# Reading the interface of a minibinder for a Helicobacter cytochrome P460 domain

Target, a cytochrome P460 domain-containing protein from an unclassified Helicobacter (possibly one domain of it): MCALSAACLLGICALQAQDSTLDSASTMEHLSFPHDYKNGVMYASIKRGNVIEDICAQKADIKALQTDGKLPELTTITMEEYANNGGVRGQLNRYIIMQKRDKKWRFEAFNADKRLNTAENTNRCLSCHTSSLSGEDIVFTLDSMRNLRK

Starting binder, 73 residues in three helices and a short tail: SEMEEIMKMIMKLKKLLKKMYENGLENPEEQKEFRKLYKKLKKMMRDYAKKAGDPDLYNKLQDMMLEKIGIGL

This is the structural model for those sequences.
């Protein structure tokens, strides 16, 4: 009756370590809303059907792109989406951001009140960008930043 | 004209992107073709803007291209 305790403890530890590793690897990470994004530059404004997209990035990141040919780690590009009322901005509908992490880009959607919108399928954003563009900086408006003079 | 050729390429990319979405953005042949044509279009727009001598023209052409294809950001 005394030999059973040691064997049980070893088995439990092995299972817990494996589960802990899987839980860490599967932990969802969301990007934070970049509350100071308006301190940067609105470098593009794209009118697409029902919406107008105003796109912002920080001056330092734009300068680094121009100097080094690449956007730096943690570069955040912020899109404000407005209704398009015959070419005039209407109500702000939402935000989409893309942020560079480990040379890859993550997308996040936020409601007009800047709260996270987990119902948006931002994997479609990533899929379109990676399917359509080559290289590390999968930004359709990249040349707008590259060519910005001020 | 060169502008007509640029517009034809934009419409070709628009149609291809629609097809790519219909196929779930998972078809490697469509992806490769889009990237190839997109690169060619950017070169056509750069060459056109260079001949015109207008430093702002390339960005205007890119904005128009994105608007007509229906992609942003």
């Amino acid at each position: 009756m005394c030999a059973l305790s040691a064997a049980c403890l070893l088995g439990i530890c092995a299972l817990q370590a494996q589960d802990s590793t899987l839980d860490s690897a599967s932990t969802m990470e969301h990007l934070s809303f970049p509350h100071d994004y308006k301190n940067g530059v609105m470098y593009a404004s794209i009118k697409r059907g029902n919406v107008i997209e105003d796109i912002c990035a920080q001056k330092a990141d734009i300068k680094a792109l121009q100097t080094d040919g690449k956007l730096p780690e943690l570069t955040t590009i912020t899109m404000e989406e407005y209704a398009n009322n015959g070419g005039v901005r209407g109500q702000l509908n939402r935000y989409i951001i893309m942020q560079k992490r480990d040379k890859k880009w993550r997308f996040e959607a936020f409601n007009a009140d800047k709260r996270l919108n987990t119902a948006e399928n931002t994997n479609r954003c990533l899929s379109c960008h990676t399917s359509s563009l080559s290289g590390e900086d999968i930004v359709f408006t990249l040349d707008s930043m590259r060519n910005l003079r001020k | 004209s060169e502008m007509e050729e640029i517009m034809k390429m934009i419409m070709k990319l628009k149609k291809l992107l629609k097809k790519m979405y219909e196929n779930g953005l998972e078809n490697p042949e469509e992806q490769k073709e889009f990237r190839k044509l997109y690169k060619k279009l950017k070169k056509m727009m750069r060459d056109y803007a260079k001949k015109a001598g207008d430093p702002d023209l390339y960005n205007k052409l890119q904005d128009m291209m994105l608007e007509k294809i229906g992609i942003g950001l």

The binder's first two helices face a target helix and loop spanning S127 to L133. Its third helix runs past target I46, K47, F140, D143 and N147, and its tail reaches nonpolar strand residues including target I77 and M98.

Every structure here is computed, as is every verdict on whether binding rises, falls or holds. Each design mutates the incumbent, the best binder up to that point.

## 1. Y58K and E67D

Q: In helix 3, binder Y58 rests against target D143 and hydrogen-bonds to it, while E67 contacts target K47 and bonds to its backbone. Would the Y58K, E67D variant be predicted to bind less well than the starting binder?

A: Yes, far less well. The binder cannot be placed reliably, so its new contacts are unknown, and neither mutation can be blamed alone.

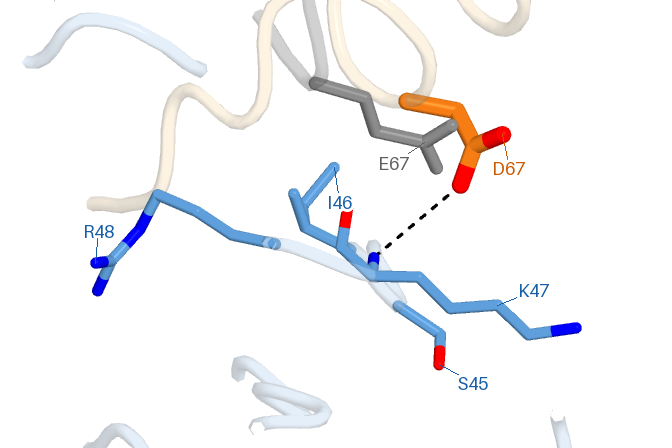
E67D near target S45, I46, K47 and R48, with the old side chain gray, the new one orange and target residues blue. Throughout, dashed lines are the polar contacts of just the one model drawn; the discussion ignores those that don't recur across predictions.

## 2. Q62N and L73M

Q: Binder Q62, in helix 3, hydrogen-bonds to target S144. The terminal L73 nestles against target I77, M98 and F107, its backbone bonded to E53, F140 and T141. Are Q62N and L73M likely to strengthen binding?

A: Yes, likely, and this design becomes the incumbent. N62 only grazes the target. M73 keeps the backbone bonds and trades target F107 for I55, M79, I96 and I97. Flexible methionine may suit this nonpolar pocket, but the pair does not reveal which mutation helps.

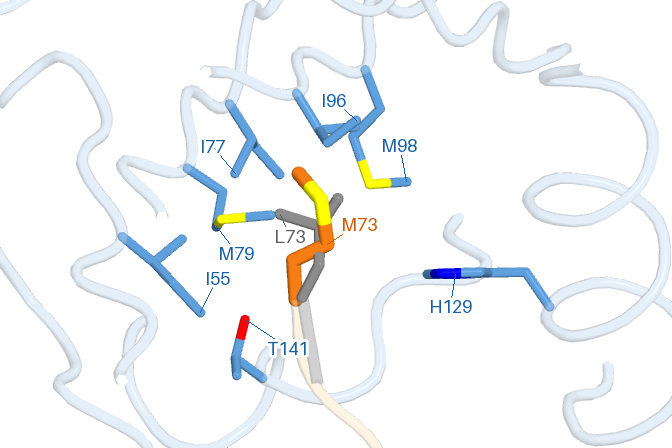
L73M among target I55, I77, M79, I96 and M98.

## 3. Q31S

Q: Binder Q31, in helix 2, touches target S131 and hydrogen-bonds to it. What's the likely effect of Q31S?

A: Likely no real change, so Q31 stays. Serine keeps the contact without the bond, which suggests that this bond contributes little.

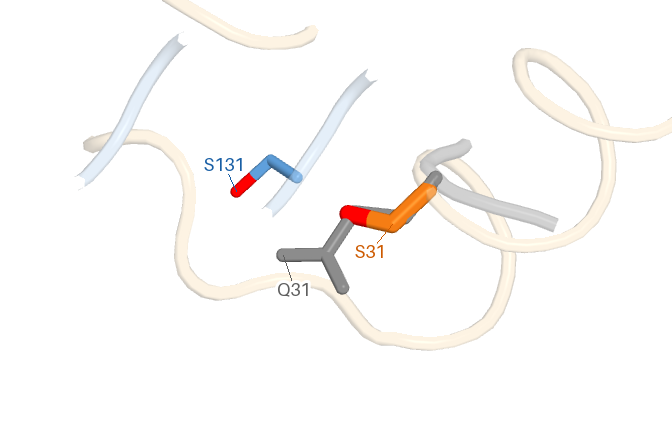
Q31S beside target S131.

## 4. M73L

Q: Binder M73 sits among target I55, I77, M79 and I96 to M98. Would the M73L variant be expected to bind less well than the incumbent?

A: No, about as well, and M73 stays. Leucine keeps the backbone bonds and exchanges target I77 and I97 for F107. Either nonpolar side chain seems adequate. This points indirectly to Q62N as the source of the earlier gain, though its sparse contacts offer no explanation.

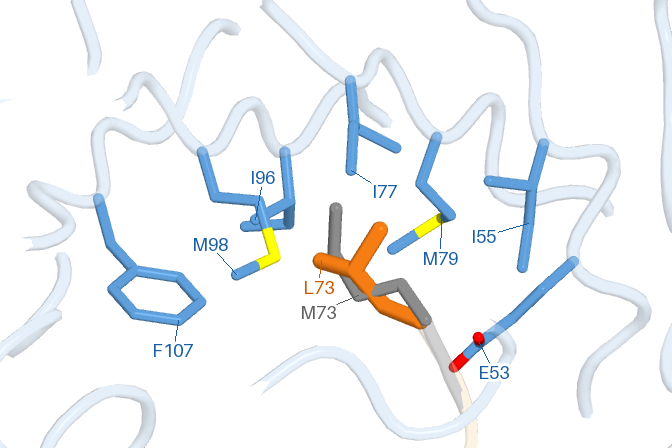
M73L among target I55, I77, M79, I96, M98 and F107.

## 5. L25K and E67Q

Q: Binder L25, in the first loop, lies against target S127 and C128, with a backbone bond to S131. E67 touches target I46 and K47 and bonds to the K47 backbone. Are L25K and E67Q likely to strengthen binding?

A: No, they probably weaken it and are dropped. K25 has no lasting contact, and Q67 keeps its neighbors but loses the bond. Binder M20, R35 and D63 also lose contacts. Either adding charge at 25 or removing it at 67 could be responsible.

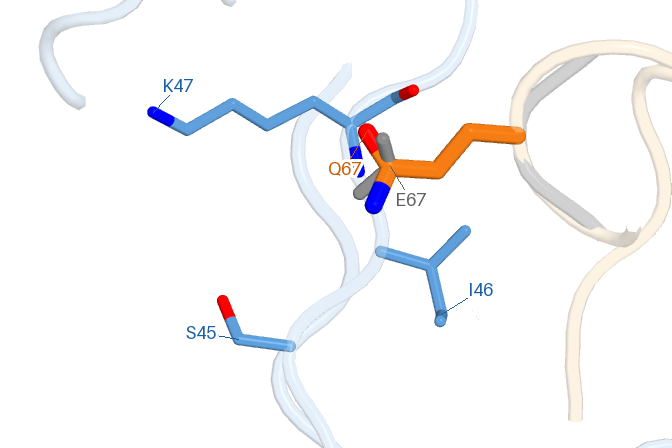
E67Q beside target S45, I46 and K47.

## 6. E67D

Q: Binder E67 reaches both target I46 and the backbone of K47. What's the likely effect of E67D alone?

A: Likely a large loss in binding, so E67 stays. Aspartate touches only K47, without the bond, and binder D63 slips off target I46. The charge is unchanged, so being one methylene shorter is the probable problem. This mutation could also account for the loss in design 1.

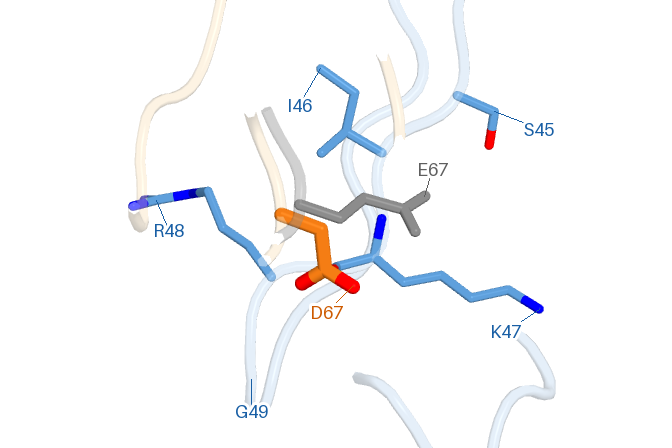
E67D alongside target S45 to G49.

## 7. R35S

Q: Binder R35, in helix 2, hydrogen-bonds to the backbone of target T130 and S131 and leans on L133. Would the R35S variant be predicted to bind less well?

A: Yes, much less well, and R35 is kept. Serine reaches only target S132, bonding to its backbone, while binder M20, L25 and D63 lose contacts too. Arginine's length and multiple hydrogen-bond donors plausibly hold this side of the interface in place.

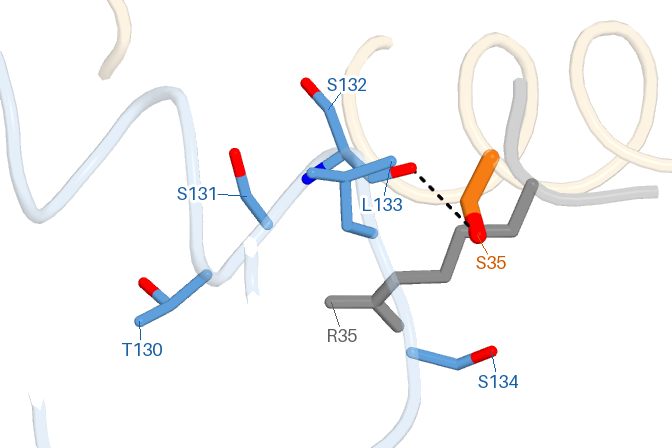
R35S facing target T130 to S134.

## 8. N59D

Q: Binder N59, in helix 3, hydrogen-bonds to target N147. Is N59D likely to strengthen binding?

A: No, it is probably neutral, and the incumbent stands. Aspartate still bonds to N147 and also rests against it. The two side chains are similar in size and both accept hydrogen bonds, which may be all that is needed.

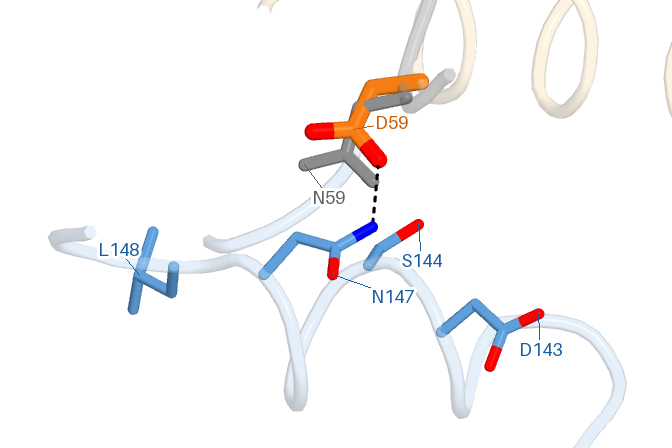
N59D near target D143, S144, N147 and L148.

## 9. E67W

Q: Binder E67 lies along target I46 and K47, bonded to the latter's backbone. What's the likely effect of E67W?

A: Likely a large loss in binding, so it is discarded. Tryptophan keeps a bond to K47 but contacts target R48 instead of I46. Binder I71 gains a backbone bond to R48, while R35 and M73 lose bonds to target S131 and E53. The bulky, uncharged ring may shift the whole binder, so a bond to K47 appears insufficient by itself.

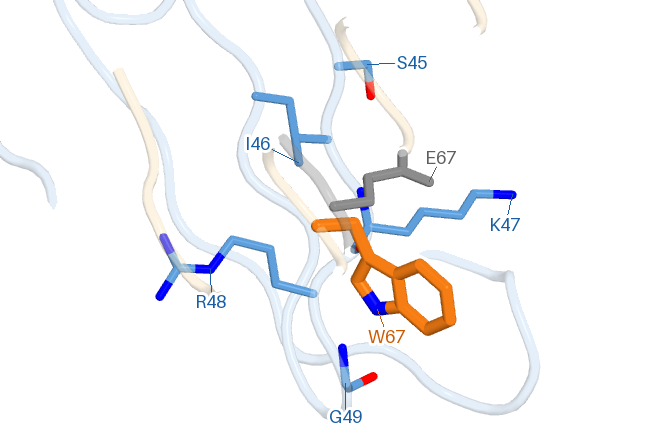
E67W alongside target S45 to G49.

## 10. G72A

Q: Binder G72, in the tail, only brushes target R48, E53, H129 and F140. Would the G72A variant be expected to bind less well?

A: Yes, less well, and glycine stays. Alanine brushes the same residues, but binder M73 loses its backbone bond to target E53 and its contact with I55. Glycine's small size or backbone freedom probably lets the tail seat properly.

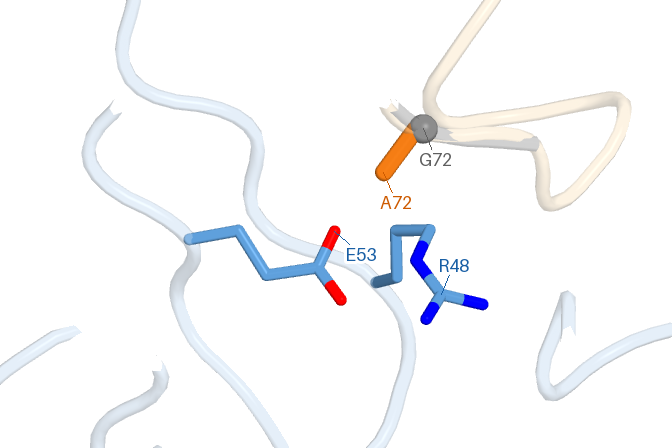
G72A near target R48 and E53, with the old binder laid onto the new pose.

## 11. Y21M and L25T

Q: Binder Y21, in helix 1, touches target C128. L25 touches target S127 and C128 and makes a backbone bond to S131. Are Y21M and L25T likely to strengthen binding?

A: No, they are probably neutral, and neither is adopted. M21 still meets C128. T25 leaves S127 and C128 but keeps the backbone bond and adds a side-chain bond to S131, which may compensate.

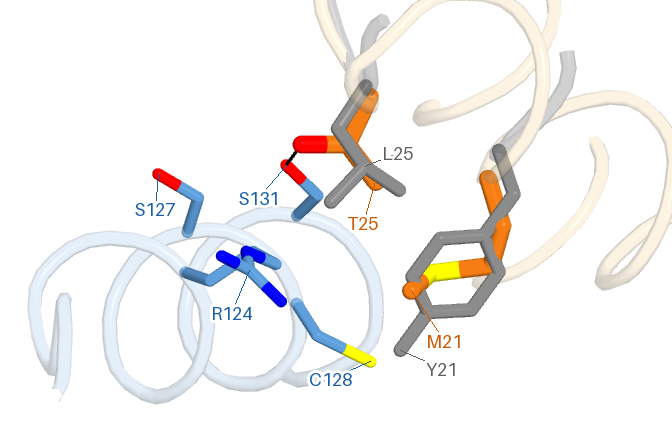
Y21M and L25T near target R124, S127, C128 and S131.

## 12. M20L and F34Y

Q: Binder M20, in helix 1, rests on target S131, and F34, in helix 2, on target S132. What's the likely effect of M20L with F34Y?

A: Likely a large loss in binding, so both are dropped. L20 loses hold of the target, while Y34 stays on S132. Binder L25 shifts from target C128 toward S131, and R35 loses its S131 bond and L133 contact. Leucine's branching or tyrosine's added hydroxyl may upset a snug fit, but the two cannot be separated here.

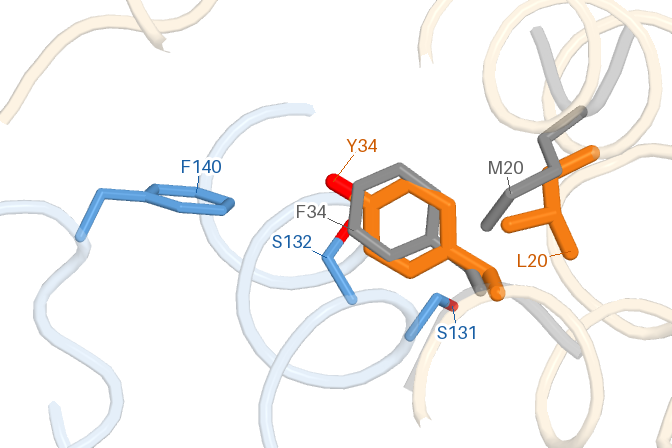
M20L and F34Y near target S131, S132 and F140.

## 13. P28K

Q: Binder P28, early in helix 2, makes no consistent contact with the target. Would the P28K variant be predicted to bind less well?

A: No, about as well, and P28 stays. Lysine also remains clear of the target, presumably leaving the interface undisturbed.

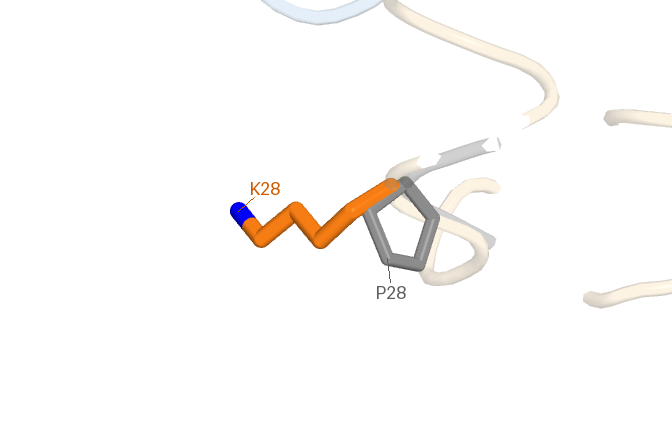
P28K, with no target residue close enough to draw.

## 14. I71L

Q: Binder I71, in the tail, lies against target F140. Is I71L likely to strengthen binding?

A: Yes, likely, and this design is the new incumbent. Leucine touches the same residue, so the contacts do not explain the gain. Branching one carbon farther from the backbone may improve the fit to the ring or ease the tail's conformation.

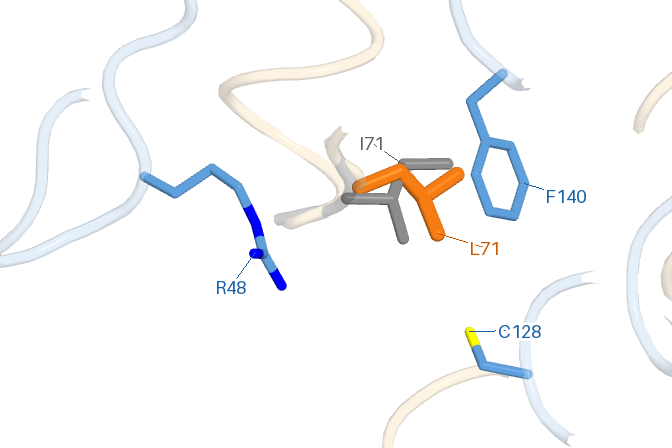
I71L near target R48, C128 and F140.

## 15. E67D

Q: With L71 in place, binder E67 still touches target I46 and K47 and bonds to the K47 backbone. What's the likely effect of E67D now?

A: Likely a loss in binding, plain though smaller than before, and E67 stays. Aspartate again gives up I46 and the bond, consistent with insufficient reach.

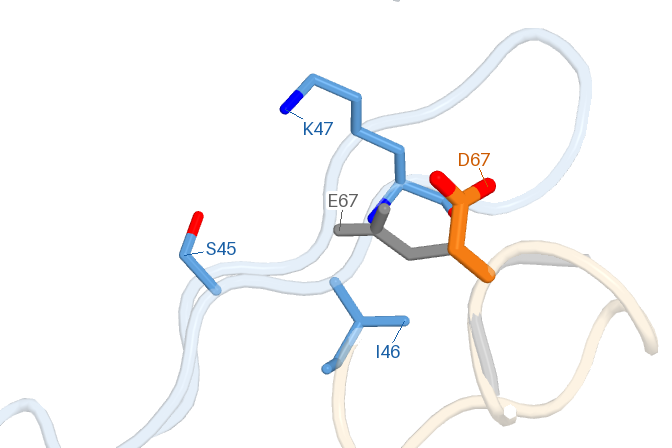
E67D beside target S45, I46 and K47.

## 16. L25M and M73L

Q: Binder L25 meets target S127, C128 and S131, while M73 occupies the nonpolar pocket. Would the L25M, M73L variant be expected to bind less well?

A: No, about as well, and the incumbent stands. M25 keeps S127 and C128 but loses the backbone bond to S131. L73 exchanges target I97 for F107 and loses its backbone bond to F140. Similar nonpolar bulk seems to suffice at both positions.

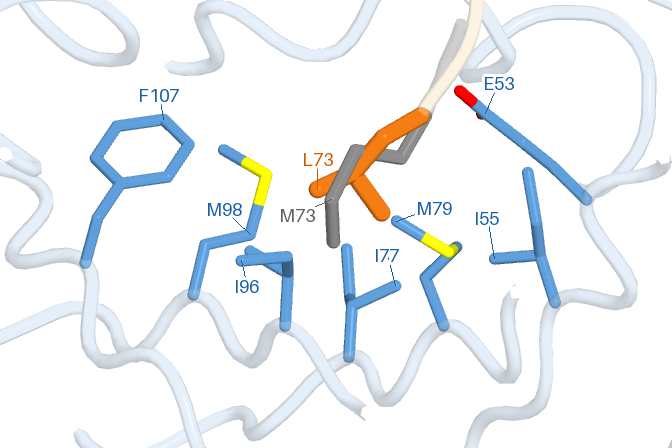
M73L among target I55, I77, M79, I96, M98 and F107.

## 17. Y48A

Q: Binder Y48, in helix 2, has no lasting contact with the target. Is Y48A likely to strengthen binding?

A: No, it is probably neutral, and Y48 stays. Alanine makes no contact either, so the ring appears unnecessary for the interface.

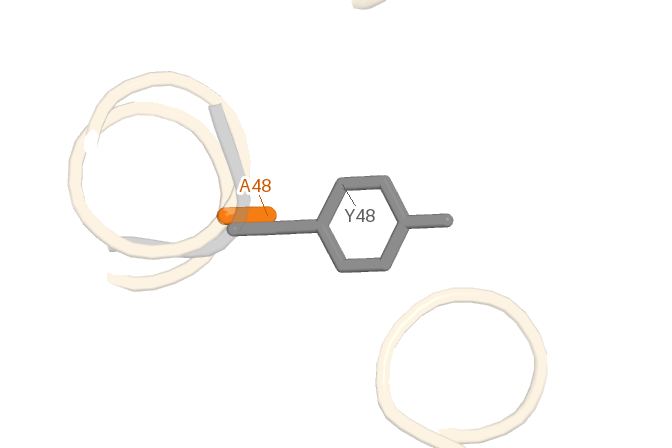
Y48A, with no target residue close enough to draw.

## 18. L17I

Q: Binder L17, in helix 1, only skims target C128 and S132. What's the likely effect of L17I?

A: Likely no real change, so L17 stays. Isoleucine skims the same pair, and branching probably matters little at so light a contact.

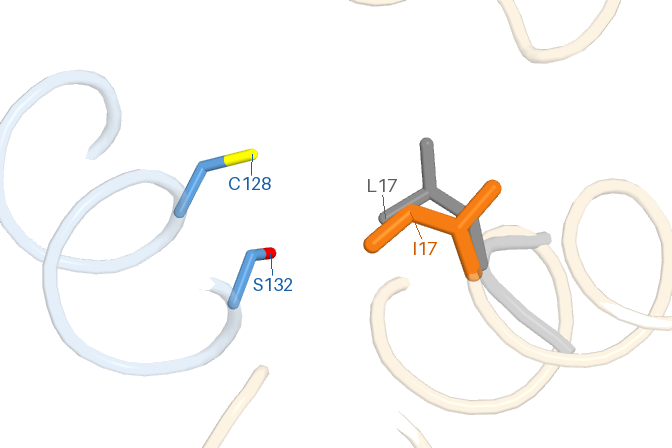
L17I near target C128 and S132.

## The resulting binder

The best binder is design 14, carrying Q62N, I71L and L73M: SEMEEIMKMIMKLKKLLKKMYENGLENPEEQKEFRKLYKKLKKMMRDYAKKAGDPDLYNKLNDMMLEKIGLGM

It is predicted to bind far better than the starting binder, with a confidently modelled interface that also includes a salt bridge from binder D56 to target R149.

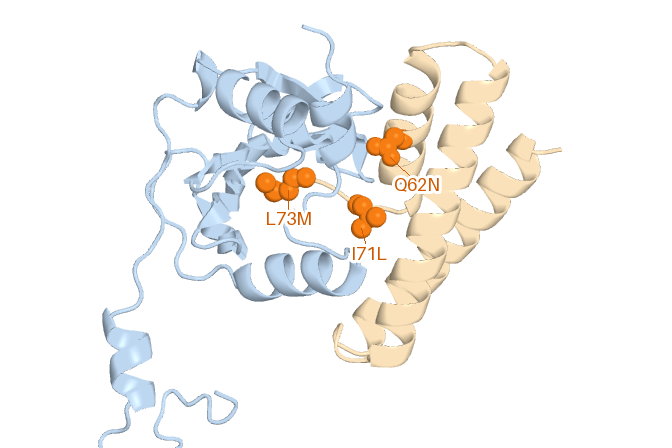
The final complex, with the target pale blue, the binder pale orange and side chains that differ from the start as orange spheres.

## What this target wants

The predictions favor two long, charged binder side chains that bond to the target's backbone: arginine at 35 for target T130 and S131, and glutamate at 67 for target K47 and neighboring I46. Avoid serine at 35 and aspartate or tryptophan at 67.

In the tail, they favor leucine at 71 against target F140, glycine rather than alanine at 72, and methionine or leucine at 73 in the pocket around target I55, M79, I96 and M98. Asparagine at 62 is favored on indirect evidence.

Binder M20, F34 and Y58 are safest left alone, and L25K with E67Q is best avoided, although these losses come only from paired mutations. Binder Y38 on target L133, K42 with target D143, and L66 on target I46 and F140 also support the modelled interface but are untested. Binder positions 17, 21, 25, 28, 31, 48 and 59 each tolerate at least one substitution, with no predicted gain.